Biochemist: What surface does the binder cover on the target, small ribosomal subunit protein bS16 from Endomicrobium trichonymphae?

Structural biologist: A face built from strands, loops and a helix, where nonpolar side chains lie among arginines and lysines. The binder meets it with its third and fourth helices. Every structure and binding effect here is computed, not measured.

Biochemist: The target sequence is: MAVRLRLQRRGKPKRPYYRVVAIDQRAKRDGEPIEILGQYDPIAEDNKFKVNIERINYWLGIGAKASETVAALIKKNQTVEIKQ

The starting binder, our first baseline, is: HEDEDEDEDEEEDAALISMILEEIAKADNREAAMRAVQRLARRARQAKNPKVQEIIEIAILMIRDAVEDGDFELMREDAQFWREQFNRLRRAQ

Predicted complex (target, then binder):
Amino acid sequence: MAVRLRLQRRGKPKRPYYRVVAIDQRAKRDGEPIEILGQYDPIAEDNKFKVNIERINYWLGIGAKASETVAALIKKNQTVEIKQ
Amino acid sequence: HEDEDEDEDEEEDAALISMILEEIAKADNREAAMRAVQRLARRARQAKNPKVQEIIEIAILMIRDAVEDGDFELMREDAQFWREQFNRLRRAQ
């Protein structure tokens, strides 16, 4: 099984947001995620990227591949505290 | 209102970025989509507003992810979404 960490579009047409998910690479773009890792709200004034870094690192450590978008968001927000 | 002065013309960059995103939404082949993405990337590097630069970089990555998956429907949806986000950001909403 190949797992990807990617954004999944959610919300209403007037209030869209994205979930950060671990998902089977073969799943449909809006398919059932294996785990919801957080969310990304690009229009929020603060806390645009709220994720569980510990779970992200777990998935990456066992071979999951982040999409370029998720990888960039993690890098830009490395000041987010890593929870234990 | 000081916010209304900020809303006059954030820059023609925002208008050009929106036009490029619409071109991506209309692209019907990978090569056309990637050429427009490269134009968008150049505009991002030239943008004066750091918020605009950051948002465009994220939009580019999401669109490239969709193109790599061969999902042109998702590519178009992402391009339209980011175009709408620029419009909402310019209205301070």

Is it true that phenylalanine in place of the binder's Ile58 would leave binding unaffected?

Structural biologist: No, predicted binding drops. Ile58, on helix 3, rests against target Leu73 and Lys76, whereas the mutant has no reliable docking position. The ring may not fit these surroundings. The baseline stays.

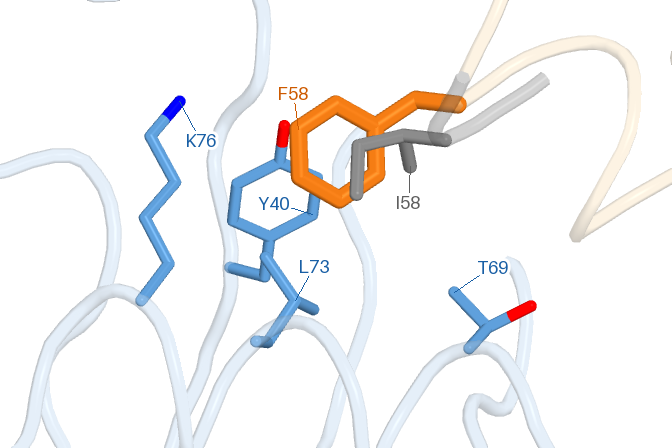
Phenylalanine in place of Ile58 near target Tyr40, Thr69, Leu73 and Lys76, with the old side chain gray, the new orange and target residues blue. In every panel, a dashed line is a polar contact in that particular model; some don't hold up in repeat predictions, and the text doesn't count them.

Biochemist: With glutamates in place of Leu74 and Asp78, does the binder become less sticky?

Structural biologist: No, it is predicted to become stickier. On helix 4, Glu74 keeps leucine's contact with target Arg29 and adds a salt bridge to Arg6. Glu78 keeps aspartate's hydrogen bond to target Tyr18 and, being longer, reaches Arg9, which binder Glu77 releases. Acids plausibly suit this basic patch, though neither earns individual credit. Both enter the baseline.

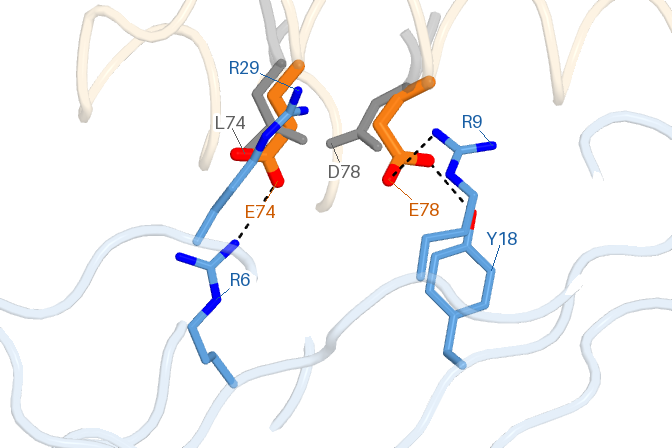
Glutamates in place of Leu74 and Asp78, with target Arg6, Arg9, Tyr18 and Arg29.

Biochemist: Is it improved by valines in place of Glu54 and Ile58, plus tyrosine in place of Glu73?

Structural biologist: It appears not; predicted binding worsens sharply, with no dependable pose. In the baseline, Glu54 pairs with target Lys48, Ile58 touches Tyr40 and Leu73, and Glu73 grazes Arg29. Losing charge and nonpolar bulk together may be too much.

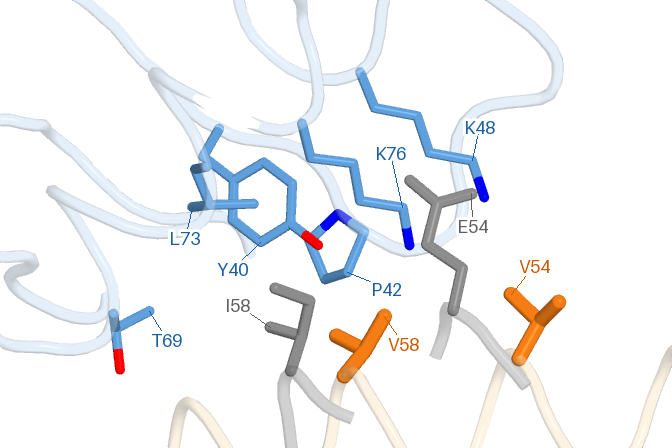
Valines in place of Glu54 and Ile58, with target Tyr40, Lys48, Leu73 and Lys76.

Biochemist: Would valine in place of Gln85 leave binding unaffected?

Structural biologist: No, modelled binding falls. On helix 4, glutamine skims target Lys14, Pro16 and Ile43, while valine settles against Pro42 and Ile43. That looks like a reasonable nonpolar match, so the contacts don't explain the loss. Gln85 stays.

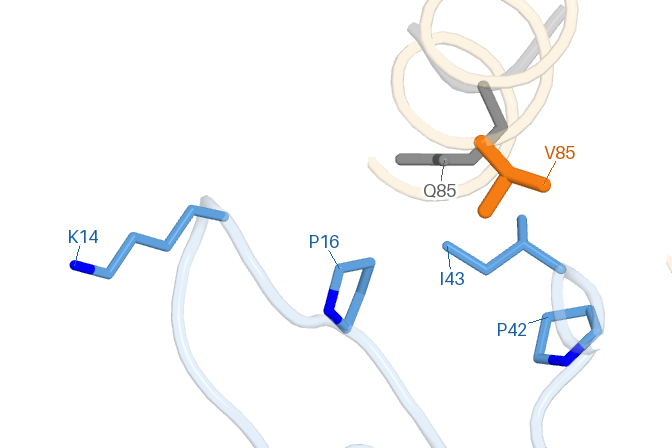
Valine in place of Gln85, with target Lys14, Pro16, Pro42 and Ile43.

Biochemist: Does it become less sticky with aspartate in place of Glu57, arginine in place of Glu74 and valine in place of Glu77?

Structural biologist: No, about equally sticky in the prediction. Neither acid at 57 holds a steady contact. The salt bridges from Glu74 to target Arg6 and from Glu77 to Arg29 vanish, but the binder shifts, bringing its Asp71 against Arg29 and its Phe81 against Ile43, which may compensate. The baseline stands.

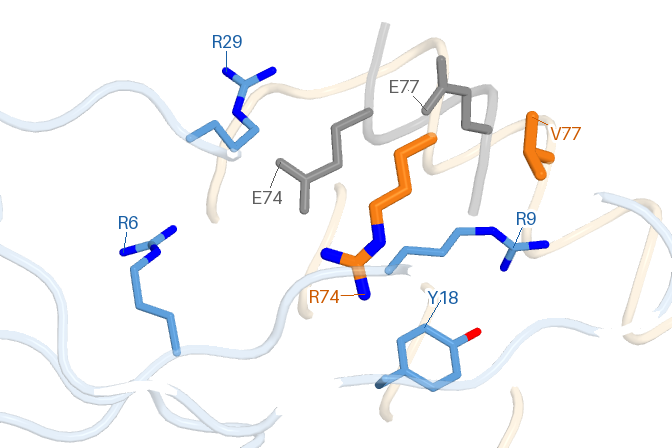
Arginine in place of Glu74 and valine in place of Glu77, with target Arg6, Arg9, Tyr18 and Arg29.

Biochemist: Is it improved by glutamine in place of Glu54 and glutamate in place of Phe81?

Structural biologist: Apparently not; predicted binding is far worse, and no convincing complex forms. Glutamine cannot keep Glu54's salt bridge to target Lys48. Phe81, on helix 4, lies against target Arg9 and Pro16, and a charge beside that proline could be costly. Either mutation might be responsible.

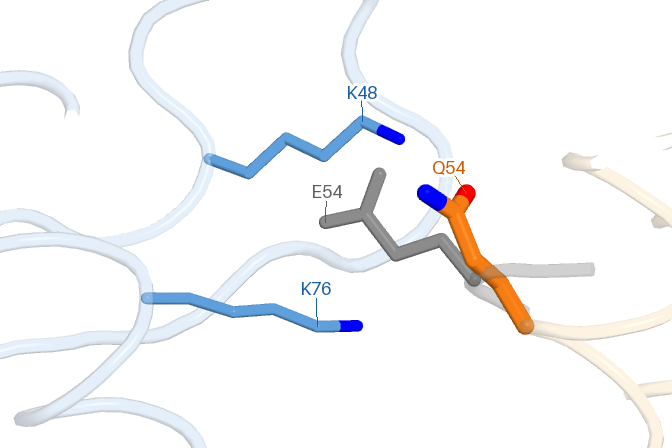
Glutamine in place of Glu54, overlaid on the baseline pose, with target Lys48 and Lys76.

Biochemist: Is binding unaffected by tyrosine in place of Glu73 alone?

Structural biologist: No, it is expected to drop. Glutamate only brushes target Arg29, tyrosine finds no lasting partner, and binder Met62 loses a backbone hydrogen bond with target Thr69. An acid may help near this basic surface even without close contact. Glu73 stays.

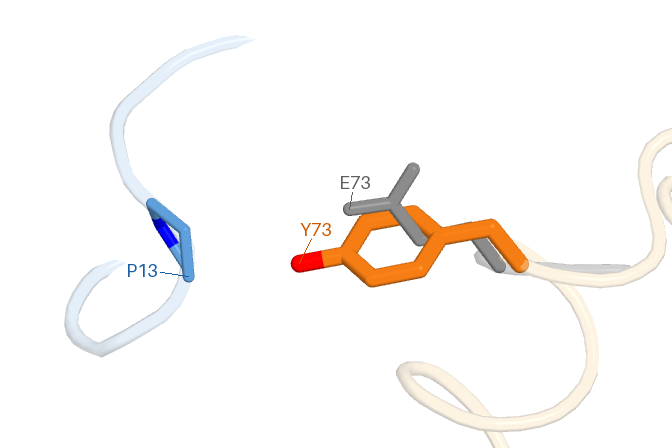
Tyrosine in place of Glu73, with target Pro13 and the old binder overlaid on the new pose.

Biochemist: With asparagine in place of Asp69 and tryptophan in place of Phe81, is it less sticky?

Structural biologist: Yes, according to the prediction. Asp69, on helix 3, forms a salt bridge with target Arg4; asparagine merely approaches Arg6 and Arg29. Tryptophan keeps target Pro16 but trades Arg9 for Ile43, while binder Leu61 and Met62 lose contacts with the target's helix. Lost charge or added bulk could explain it, and neither mutation is kept.

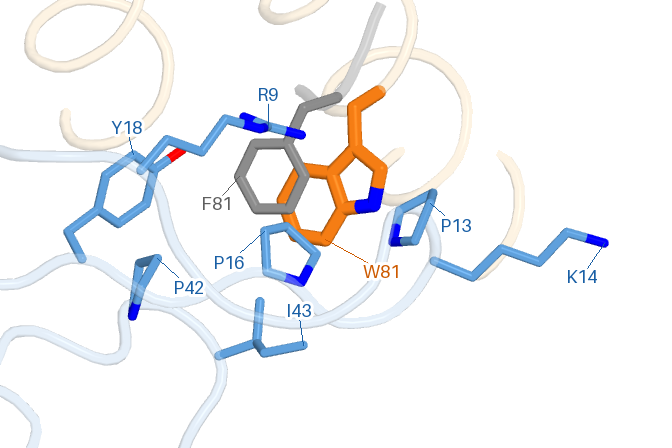
Tryptophan in place of Phe81, with target Arg9, Pro16, Tyr18 and Ile43.

Biochemist: Is the binder improved by valine in place of Phe81?

Structural biologist: It appears so; predicted binding rises. Valine keeps the ring's contact with target Pro16 but gives up Arg9. Meanwhile, binder Asp69 and Glu77 gain salt bridges to target Arg6 and Arg9, and binder Gln85 hydrogen-bonds to the backbone of target Lys14. A smaller nonpolar group probably lets its neighbours settle closer. Val81 joins the baseline.

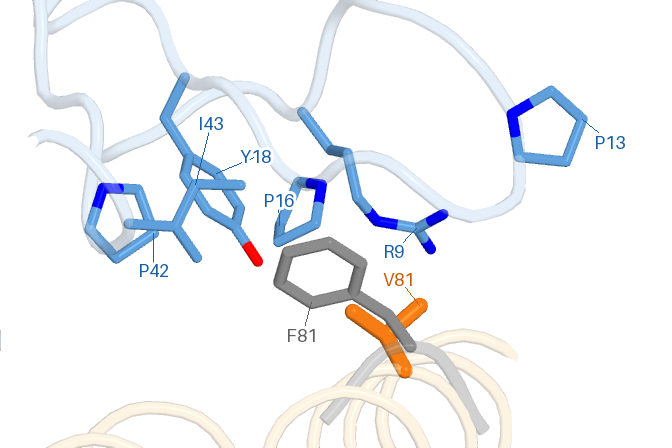
Valine in place of Phe81, with target Arg9, Pro16, Tyr18 and Pro42.

Biochemist: Would binding be unaffected by tyrosines in place of Met62 and Glu84, with aspartate in place of Glu77?

Structural biologist: No, it falls steeply in the prediction, leaving no trustworthy pose. Met62, on helix 3, nestles against target Tyr18, Tyr40 and Thr69, where a rigid ring might clash. Aspartate may be too short for Glu77's bridges to target Arg9 and Arg29, while Glu84 hardly meets Lys14. The causes can't be separated, and the baseline holds.

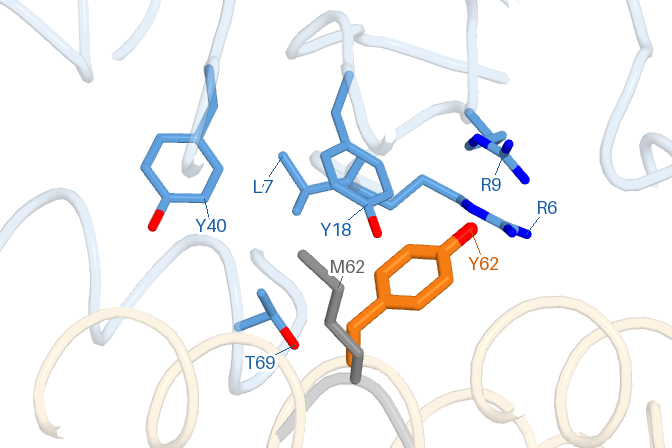
Tyrosine in place of Met62, with target Leu7, Tyr18, Tyr40 and Thr69.

Biochemist: On this baseline, does phenylalanine in place of Ile58 make it less sticky?

Structural biologist: No, the model makes it stickier. Isoleucine only grazes target Tyr40 and Leu73, whereas the ring fills a largely nonpolar pocket of Leu7, Tyr18, Tyr40, Pro42 and Thr69. Binder Trp82 also gains target Pro16 and Tyr18. The same mutation hurts the starting design, so context matters; perhaps Val81 makes room, though Glu74 and Glu78 differ too. Phe58 is carried forward.

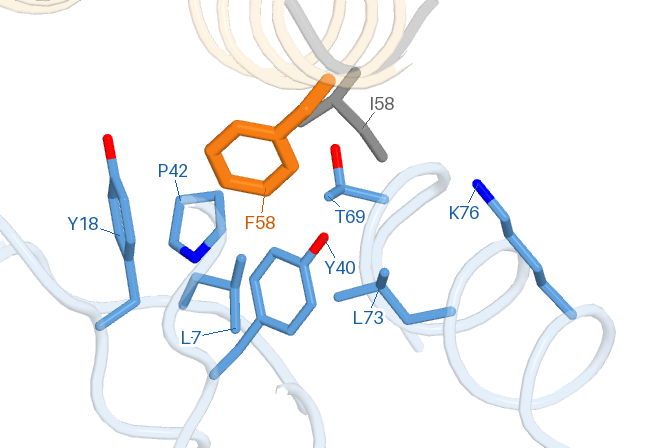
Phenylalanine in place of Ile58, with target Leu7, Tyr18, Tyr40, Pro42 and Thr69.

Biochemist: Is it improved by tryptophan in place of Phe58, arginine in place of Glu74 and phenylalanine in place of Glu77?

Structural biologist: It appears not; computed binding is much worse, with no credible docking. Tryptophan may overfill the pocket, and both glutamates' bridges to target Arg9 and Arg29 are sacrificed. An earlier mutant tolerates losing those acids, which casts suspicion on the new rings without proving anything. The baseline is unchanged.

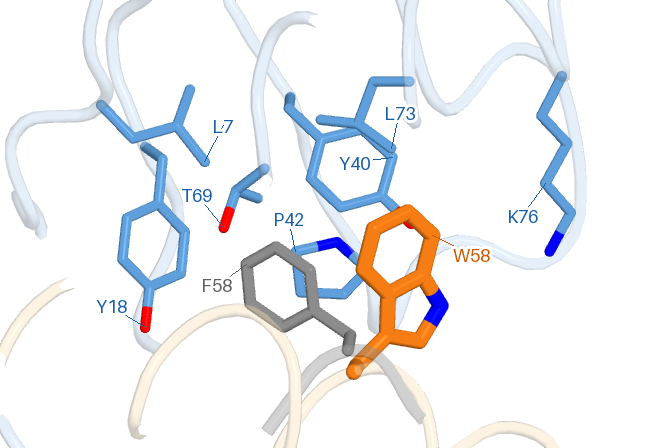
Tryptophan in place of Phe58, overlaid on the baseline pose, with target Leu7, Tyr18, Tyr40 and Pro42.

Biochemist: Is it true that methionine in place of Arg88 leaves binding unaffected?

Structural biologist: Yes, essentially unaffected in the prediction. Arg88, late in helix 4, sits near the like charge of target Lys14, which methionine just brushes. Any repulsion there seems minor. Arg88 stays.

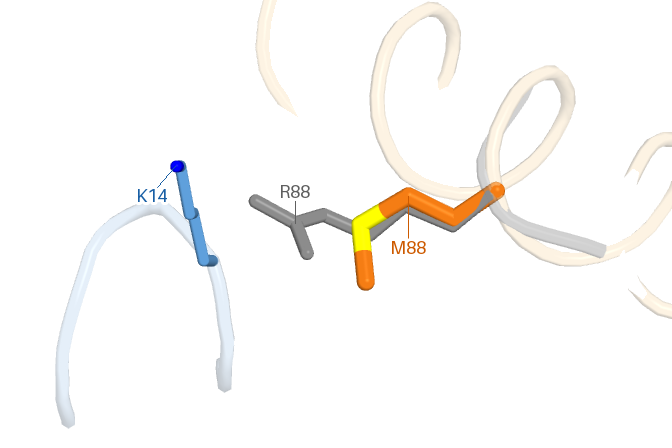
Methionine in place of Arg88, with target Lys14.

Biochemist: With arginine in place of Lys51, does it become less sticky?

Structural biologist: No, it is predicted to be about as sticky. On helix 3, lysine scarcely reaches target Glu45; arginine leans on it and hydrogen-bonds to the backbone of Ile43. Such contacts may be worth little when water competes for them. Lys51 stays.

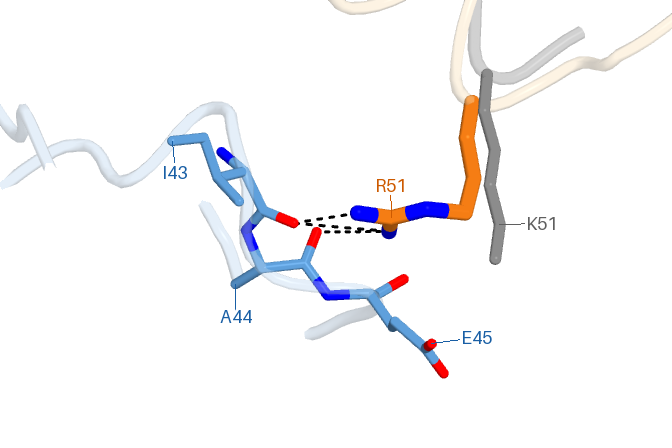
Arginine in place of Lys51, with target Ile43, Ala44 and Glu45.

Biochemist: Is it improved by asparagine in place of Asp13, with valines in place of Met62 and Gln85?

Structural biologist: It appears so; modelled binding strengthens. Position 13, on helix 1, has no steady target contact either way. Val62 touches target Leu7, Tyr18 and Thr69 more lightly than methionine, perhaps easing crowding around binder Phe58. Val85 gives up glutamine's hydrogen bond to the target's Lys14 backbone, keeps Ile43 and adds Pro16. Alone on an earlier baseline it hurts, so the credit belongs to the combination in this setting. All three enter the baseline.

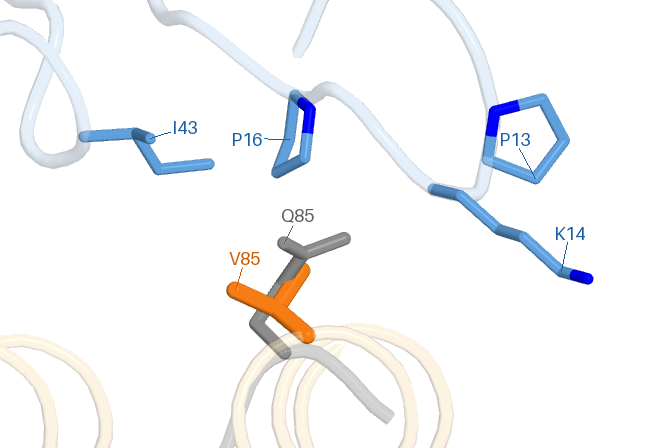
Valine in place of Gln85, with target Lys14, Pro16 and Ile43.

Biochemist: Would tyrosines in place of Phe58 and Arg88, with alanine in place of Leu61, leave binding unaffected?

Structural biologist: No, predicted binding drops greatly. Tyr58 keeps target Tyr40 and Pro42 but leaves Leu7, Tyr18 and Thr69 for Lys48, possibly because its hydroxyl resists burial. Ala61 retains leucine's contacts with target Thr69 but loses Glu68. Position 88 still only skims target Lys14, so I suspect the helix 3 mutations. None is kept.

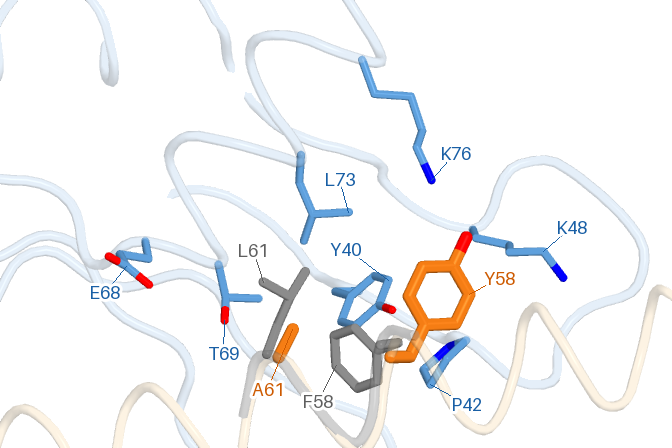
Tyrosine in place of Phe58 and alanine in place of Leu61, with target Tyr40, Pro42, Lys48, Glu68 and Thr69.

Biochemist: Does asparagine in place of Glu74 make it less sticky?

Structural biologist: No, computed binding is about equal. Asparagine keeps glutamate's contact with target Arg29 and hydrogen-bonds to it and Arg9, while binder Asp69 and Glu73 lose bridges to target Arg6 and Arg29. These may cancel out, and charge at 74 seems dispensable here. Glu74 stays.

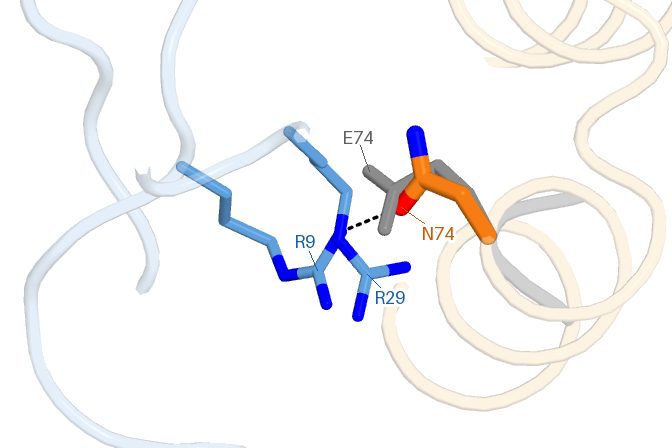
Asparagine in place of Glu74, with target Arg9 and Arg29.

Biochemist: Which design is best overall?

Structural biologist: The baseline carrying Asn13, Phe58, Val62, Glu74, Glu78, Val81 and Val85. It has a confidently modelled interface and far better predicted binding than the start.

Its sequence is: HEDEDEDEDEEENAALISMILEEIAKADNREAAMRAVQRLARRARQAKNPKVQEIIEFAILVIRDAVEDGDFEEMREEAQVWREVFNRLRRAQ

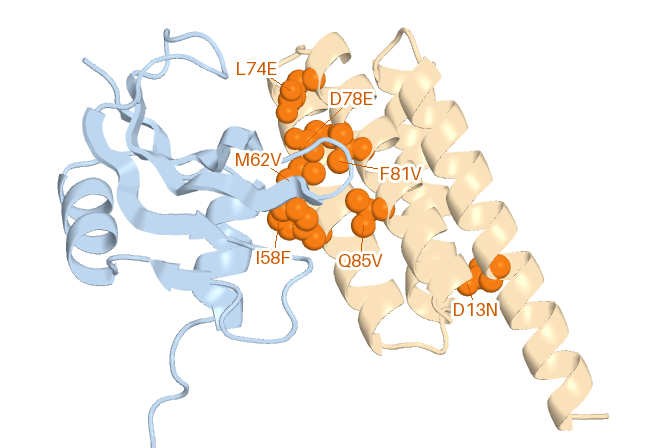
The final complex, with the target pale blue, the binder pale orange and side chains that differ from the start as orange spheres.

Biochemist: What does this target want from a binder?

Structural biologist: The predictions favor a snug nonpolar centre bordered by acids. Binder Phe58 fills the pocket around target Leu7, Tyr18, Tyr40 and Pro42, provided the surrounding binder suits it. Binder Trp82 and compact valines at 81 and 85 cover the target's Pro16 region, while binder Leu61 and Asp65 hold target Thr69 by packing and hydrogen bonding.

Around them, binder Asp69, Asp71, Glu73, Glu77 and Glu78 pair with the target's arginines, and binder Glu54 with target Lys76, although not every acid is essential. Positions 51, 74 and 88 tolerate some change.

The predictions argue against tyrosine at 73. Less firmly, since these come with other mutations, they disfavor tryptophan or tyrosine at 58, a ring at 62, tryptophan or glutamate at 81, and removing the charge at 54 or 69. Above all, they favor side chains sized to fit alongside their neighbours.